Minibinder mutations against a Streptomyces CGNR zinc finger protein

The target is a CGNR zinc finger domain-containing protein from Streptomyces, and the sequence used here may be one domain of it. The site is mostly helical and rich in acidic side chains, with an exposed phenylalanine and several arginines among them.

Target sequence: MKRQEAPQPLELVRQFINTFDSERHTDSLETVGLARAWLTNHGFTGELTIVDEFVRQRIVDFREALRSLARANSAPDGRVDQAALRVLEDAIQDSGVHLGFHTDGRPDLAPETDTGIEGVLGRYTAIVGLAAFDGSWRRMKICLAHDCQWAFYDHSKNRSGTWCQMSECGNRSKVRAYRARHAD

Starting binder, 63 residues: DDFFDDMFDFLRYYFGYYNPDSKYRFLDDFYENYARGLSPEEIRREFERRYGKYFRRWLRRYR

Predicted structure:
């Protein structure tokens, strides 16, 4: 497992958040065509890959709301953006994610439908919900280095990791902290 | 007209969390692909045909 990867299926959420790459100035969801291609390459088919500008922008807002939720795991104050919570609550309502049971009695979270935008929102919402219940969601973090915003999974024993393991992110933050301690 | 006022509120609610220009990108895309040359009533029908499911869900939730 690479240093930044989450265990499956939570890794799917990390990859989704990282469709925006601040360091490279790229976004795999920037256009309808790009978003459709990304969804097709990441396990979505049929009606789940029908993407227009409305669907694309809903997916982008949902991605950024998930990034904001993950950022609370990284932030010293633990503050959650209330606008992000509203986006996530709408996604829950739209997808109809609910408690279900497998035939062997194991509980799971399942969306009401697996079609359209609701299916996309429901798949990631269900993964995040289960990760929250098993405690693994708290390890999903956002790099706090200036302008980075990369999602990484914190494998450290004390959940104390703060950097995305990209070569320059940690170094820039260490230099800033040193300067702040020795300013004046 | 209540429809167009509600439509703009709907667009403002769902777009602009991440990018404040998102609703304008949507309107441009909708116009170019579906609404070019249509009357206001035809635009209303085309919008409702494509997005009515989401729009009515939003109305139930917030109106």
């Amino acid at each position: 497992m690479k240093r930044q990867e989450a265990p499956q299926p939570l890794e799917l959420v990390r990859q989704f958040i990282n469709t925006f790459d601040s360091e490279r100035h790229t976004d795999s969801l920037e256009t309808v065509g790009l978003a459709r291609a990304w969804l097709t390459n990441h396990g979505f088919t049929g009606e789940l890959t029908i993407v227009d500008e409305f669907v694309r922008q809903r997916i982008v807002d949902f991605r950024e709301a998930l990034r904001s939720l993950a950022r609370a795991n990284s932030a010293p104050d633990g503050r959650v953006d209330q606008a992000a919570l509203r986006v996530l609550e709408d996604a829950i309502q739209d997808s109809g994610v609910h408690l279900g049971f497998h035939t062997d009695g194991r509980p799971d979270l399942a969306p009401e439908t697996d079609t359209g935008i609701e299916g996309v929102l429901g798949r990631y919402t269900a993964i995040v919900g289960l990760a929250a219940f098993d405690g693994s969601w708290r390890r999903m973090k956002i790099c706090l280095a200036h302008d980075c915003q990369w999602a990484f999974y914190d494998h450290s024993k004390n959940r104390s990791g703060t950097w995305c393991q990209m070569s320059e992110c940690g170094n820039r933050s260490k230099v800033r902290a040193y300067r702040a301690r020795h300013a004046d | 007209d209540d429809f167009f006022d509600d439509m703009f509120d709907f667009l403002r609610y769902y777009f602009g969390y991440y990018n404040p220009d998102s609703k304008y990108r949507f309107l441009d895309d909708f116009y170019e692909n579906y609404a070019r040359g249509l009357s206001p009533e035809e635009i209303r029908r085309e919008f409702e045909r494509r997005y009515g499911k989401y729009f009515r869900r939003w109305l139930r939730r917030y109106r």

All structures and binding outcomes here are predictions drawn from a modelled interface, and none is measured.

The binder has three helices. In the starting model, its F10, F15, F26, Y51 and Y54 gather around target F54. The loop after helix 1 lies along the target helix bearing Q57, R58, D61 and E64, while binder K53, R57 and R61 in helix 3 face an acidic patch made of target D90, D94 and E118. Each trial is made on, and compared with, the current lead, meaning the best design so far.

1. The F15Y variant's predicted binding underperforms the starting design. Binder F15, in the loop after helix 1, rests against target F54, Q57 and R58. With tyrosine there, the model cannot place the binder reliably, so there are no new contacts to compare. The added hydroxyl may be hard to accommodate at the tip of a rigid ring in this spot. F15 stays.

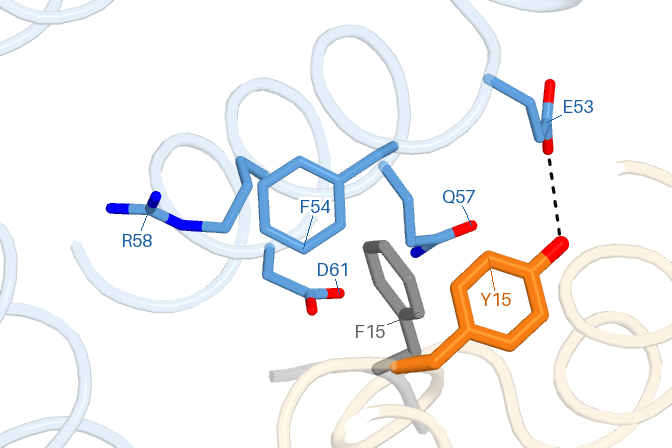
F15Y beside target F54, Q57, R58 and D61, with the old side chain in gray, the new one in orange and target residues in blue. In every panel, a dashed line is a polar contact in that particular model; the discussion ignores those that don't recur across predictions.

2. Under F26W, the interface is predicted to become much weaker. Binder F26 in helix 2 belongs to the aromatic group around target F54, and the variant has no dependable bound arrangement. A plausible reading is that the larger indole crowds a space that suits a phenyl ring. The mutation is dropped.

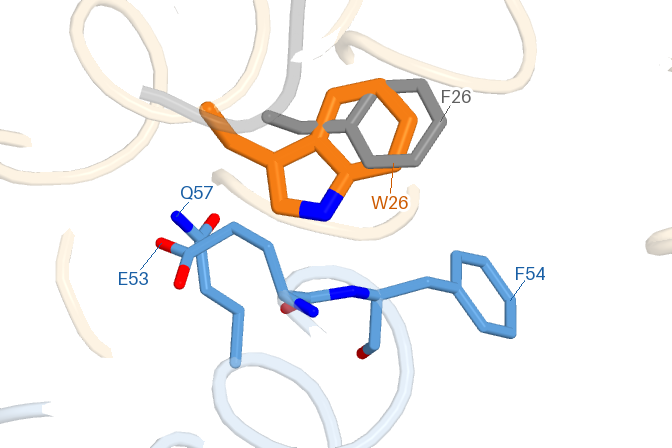
F26W laid onto the earlier design's pose, near target E53, F54 and Q57.

3. The thing to know about F10Y/S22T/F26Y is that it greatly weakens the modelled interaction. In the current lead, binder F10 (helix 1) and F26 touch target F54, and S22 (helix 2) hydrogen-bonds to target Q57. The variant's placement is uncertain. Hydroxyls may be costly in the nonpolar cluster, and branched threonine may sit poorly in the helix, but this trial cannot separate those effects. The starting design remains the current lead.

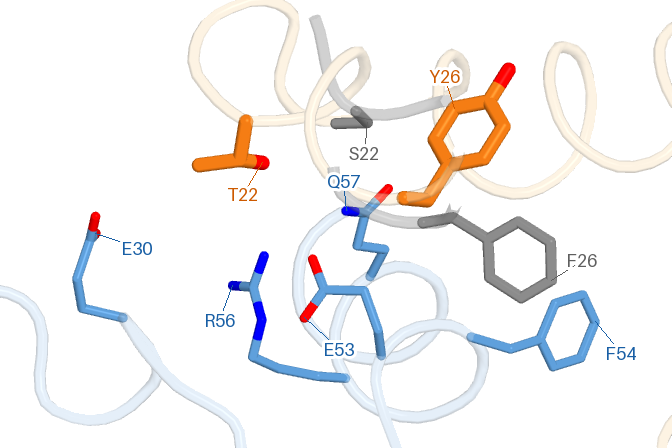
S22T and F26Y laid onto the earlier design's pose, near target E53, F54, R56 and Q57.

4. With Y14G installed, the design is expected to be a superior binder. Binder Y14 in the loop lies against target R58, whereas glycine makes no lasting contact. Elsewhere, binder R25 now packs against target E53 and binder Y34 hydrogen-bonds to target D52, although binder D29 also comes near the like-charged D52. Binder F10 loses its contact with target F54, and binder Y13 lets go of target R86 and D90. Since glycine adds no contact itself, the gain may come from a more pliable loop letting the binder settle differently. Y14G becomes the current lead.

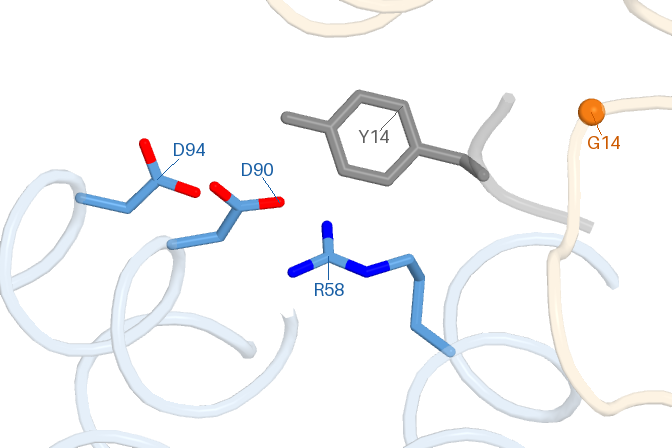
Y14G with target R58, D90 and D94.

5. The G16A variant's computed binding falls far short of the current lead. Binder G16 in the loop only grazes target D61, and the alanine variant yields no trustworthy complex. So small a contact does not explain the loss. A methyl group may restrict the loop in a way that these particular surroundings do not accommodate. The current lead is unchanged.

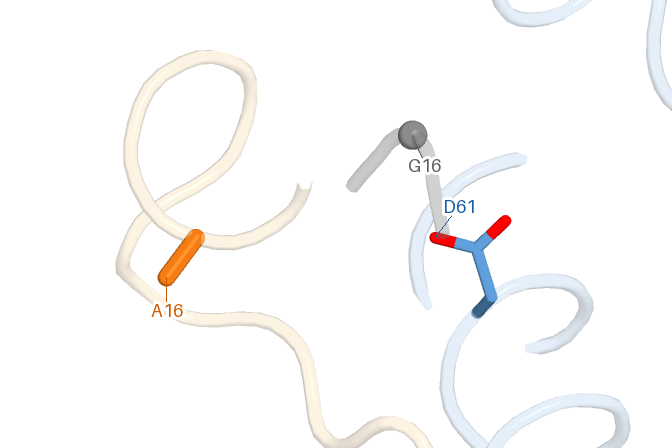
G16A laid onto the earlier design's pose, beside target D61.

6. Under Y17H/Y54S/R61V, the modelled interface becomes much weaker. Binder Y17 in the loop contacts target D61 and V87. In helix 3, binder Y54 lies against target F54, R58 and E118 and hydrogen-bonds to E118, while binder R61 forms a salt bridge with target D90. The variant cannot be positioned with confidence. It shrinks one ring, removes another and gives up a positive charge, any of which could matter. None of these mutations is kept.

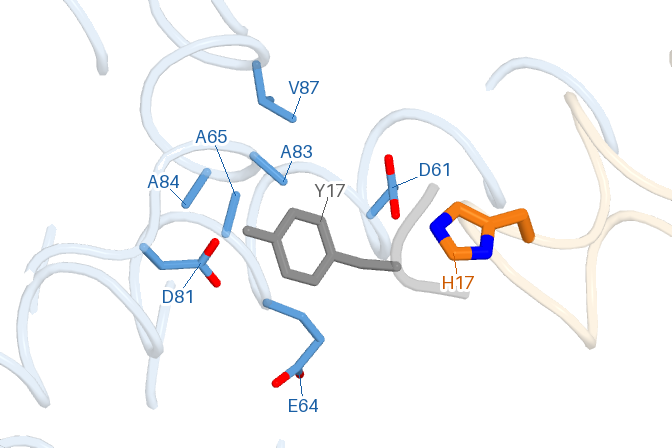
Y17H laid onto the earlier design's pose, among target D61, E64, A65, A84 and V87.

7. R36P weakens the predicted interaction with the target. Binder position 36 is in the loop after helix 2, where neither arginine nor proline holds a steady target contact. Even so, the backbone hydrogen bond between binder S22 and target Q57 disappears. Proline restricts backbone geometry, so it may shift the helices and disturb the interface from a distance. R36 stays.

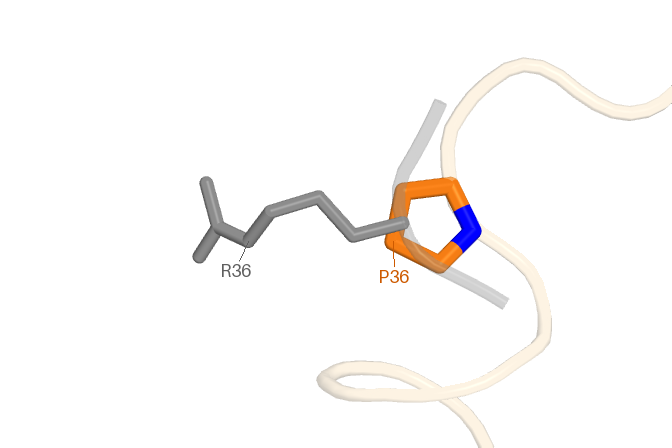
R36P, with no target residue close enough to be drawn.

8. With Y17H installed alone, the design is predicted to be a far inferior binder. The tyrosine lies against target D61 and V87, and the histidine variant finds no convincing fit. The smaller, more polar ring probably covers this surface less well. This mutation is therefore enough to cause a large loss like that of trial 6, though it says nothing about whether the other mutations there are harmless. Y17 stays.

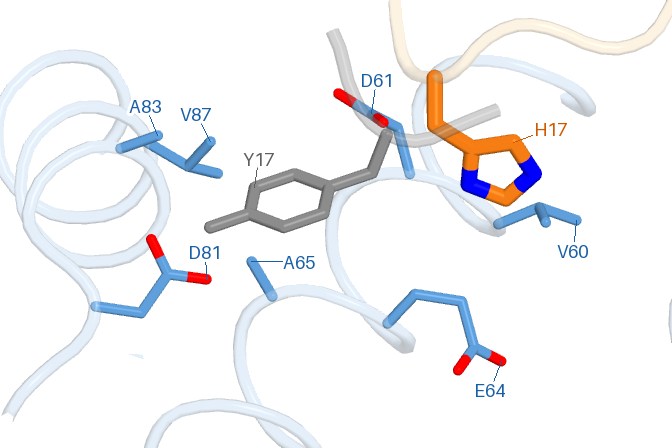
Y17H laid onto the earlier design's pose, near target V60, D61, E64 and V87.

9. The F10M variant's predicted binding badly underperforms the current lead. Binder F10 has no persistent target contact in this lead, and the methionine variant has no reliable placement, so the contacts leave the result unexplained. The ring may support the binder's own aromatic cluster in a way that a flexible chain cannot. The mutation is dropped.

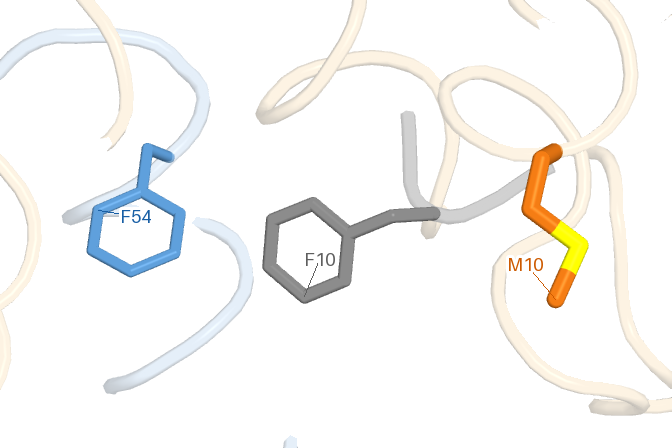
F10M laid onto the earlier design's pose, with target F54.

10. Under R25Y, the interface is expected to become much weaker. Binder R25 in helix 2 packs and forms a salt bridge with target E53, and hydrogen-bonds to the backbone of target E30. The model is unsure how the variant sits. Tyrosine would relieve the like-charge approach to target R56, but losing the arginine's charge and reach probably costs more. R25 stays.

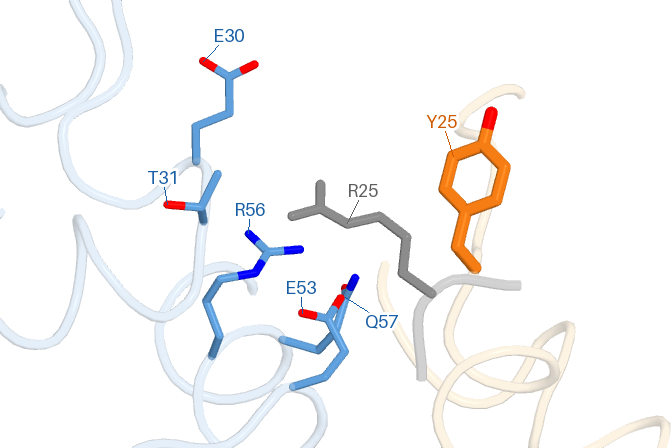
R25Y with target E30, T31, E53, R56 and Q57.

11. The thing to know about Y18V/R25K/R57K is that it sharply weakens the computed interaction. Binder Y18 in the loop touches target V60, binder R25 engages target E30 and E53, and binder R57 in helix 3 forms salt bridges with target D90 and D94. No well-defined complex emerges for the variant. Valine has less reach than tyrosine, and lysine keeps the charge of arginine without its broad hydrogen-bonding group, but the loss cannot be assigned to any one mutation. The Y14G design remains the current lead.

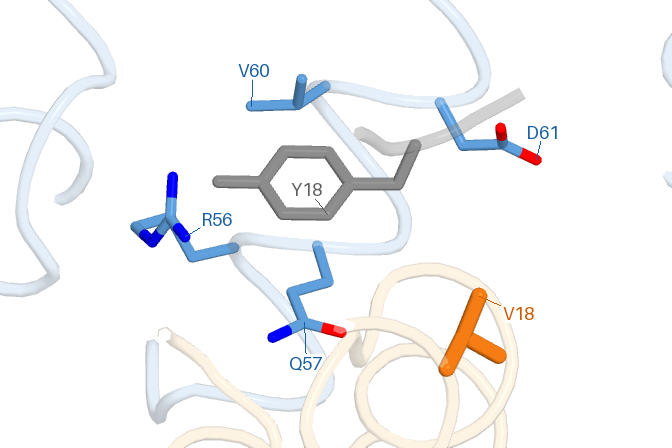
Y18V laid onto the earlier design's pose, near target R56, Q57, V60 and D61.

12. With Y17L/S22A/Y54Q installed, the design is modelled as a much poorer binder. The mutations remove the binder's Y17 ring from beside target D61 and V87, and its Y54 ring from beside target F54, R58 and E118. Binder S22 has a backbone hydrogen bond with target Q57, which alanine could in principle keep, but the variant's position is too uncertain to tell. Lost aromatic packing is a reasonable guess, with no mutation isolated. All three are discarded.

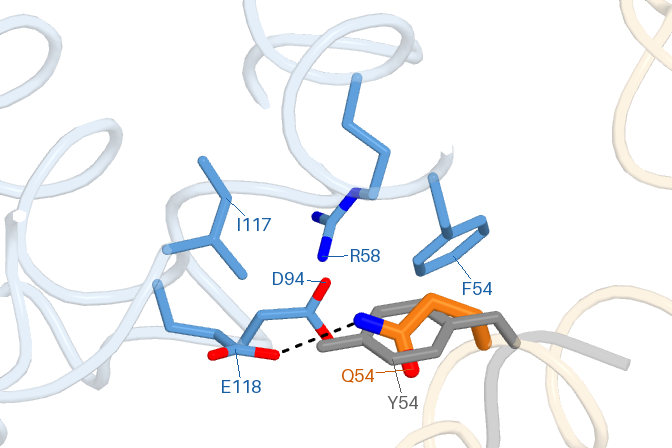
Y54Q with target F54, R58, D94, I117 and E118.

13. The F15Y/Y17R/K53R variant's predicted binding is far below that of the current lead. Binder F15 and Y17 supply loop packing against the target, and binder K53 in helix 3 pairs with target D94. The variant gives no credible bound model. F15Y is unfavorable alone in the starting design, and position 17 is sensitive in trial 8, so the loop mutations are plausible causes. The effect of the charge-preserving K53R is unknown. Nothing is carried forward.

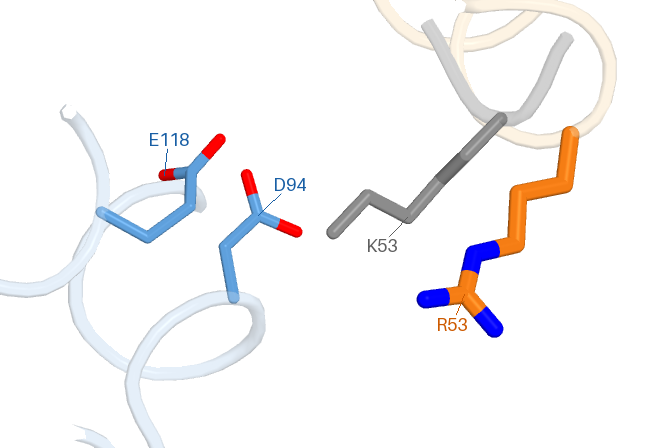
K53R laid onto the earlier design's pose, near target D94 and E118.

14. Under G16A/S22F/K23L, the interface is predicted to become much stronger. Binder A16 makes a backbone hydrogen bond with target D61, which glycine only brushes. Binder F22 trades the serine's backbone hydrogen bond with target Q57 for packing against target F54 and Q57. Position 23 in helix 2 has no steady target contact as either lysine or leucine. In addition, binder F10 regains target F54, binder Y17 packs against target E64, and binder Y51 hydrogen-bonds to target D52. The new ring may fill out the cluster around target F54 and seat the loop so that alanine fits. G16A alone is strongly unfavorable in trial 5, so its effect evidently depends on its companions, and neither of them is tested alone. All three mutations join Y14G in the current lead.

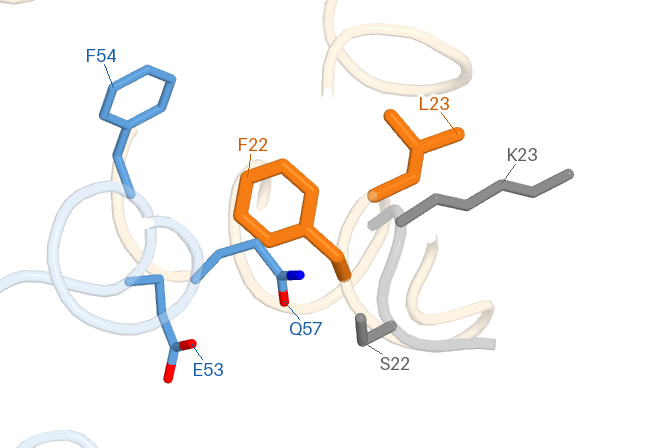
S22F and K23L with target E53, F54 and Q57.

15. Y54N greatly weakens the predicted interaction. Binder Y54 lies against target F54 and R58 and hydrogen-bonds to target R58 and E118, linking the aromatic cluster to the acidic patch. The asparagine variant has no dependable placement. Its short side chain probably cannot span that gap, a reading consistent with the losses for the combinations containing Y54S and Y54Q. Y54 stays.

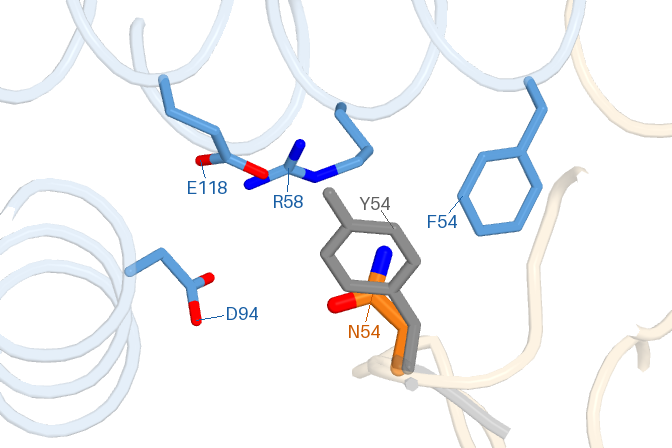
Y54N laid onto the earlier design's pose, near target F54, R58, D94 and E118.

16. With F15Q installed, the design is expected to be a roughly equivalent binder. Binder F15 packs against target F54, Q57, R58 and D61, whereas glutamine only skims Q57 and D61. Binder N19 gains packing against target Q57, and binder Y17 loses its backbone hydrogen bond with target D61. With binder F22 now covering target F54 and Q57, the ring at position 15 may be dispensable, and flexible glutamine may adapt where tyrosine in the starting design does not. The current lead keeps F15.

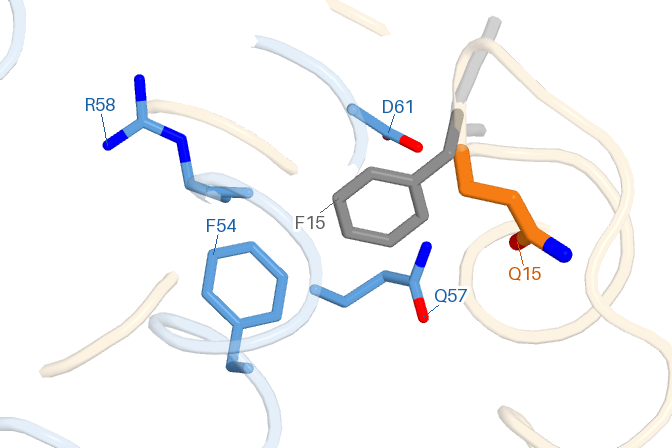
F15Q with target F54, Q57, R58 and D61.

The best design overall is Y14G/G16A/S22F/K23L, from trial 14. It is predicted to bind far better than the starting design, and its interface is modelled with confidence.

Final sequence: DDFFDDMFDFLRYGFAYYNPDFLYRFLDDFYENYARGLSPEEIRREFERRYGKYFRRWLRRYR

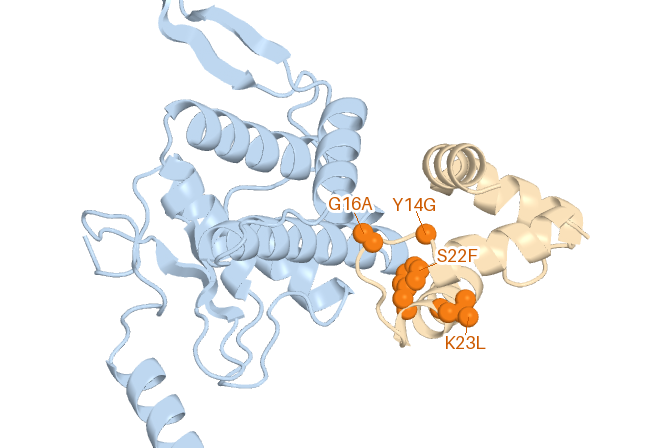
The whole final complex, with the target in pale blue, the binder in pale orange and the side chains that differ from the start as orange spheres.

The predictions favor an aromatic enclosure for target F54, formed by binder F10, F15, F22, F26, Y51 and Y54. Single mutations support phenylalanine at positions 10 and 26 and tyrosine at 54, while position 15 accepts glutamine in the final design. In the binder's loop, they favor glycine at 14 and tyrosine at 17, which lies across target D61, E64, A65, S68 and A84 and hydrogen-bonds to target D81. Alanine at 16 is favored only in the company of F22 and L23.

Around this center, the models favor positive side chains facing the target's acids: binder R25 toward target E30 and E53, and binder K53, R57 and R61 toward the patch of target D90, D94 and E118. Of these, only R25 is tested on its own. The predictions argue against smaller polar residues at binder positions 17 and 54, methionine at 10, tyrosine at 15 or 25, tryptophan at 26, and proline at 36, even though that last position makes no steady contact with the target.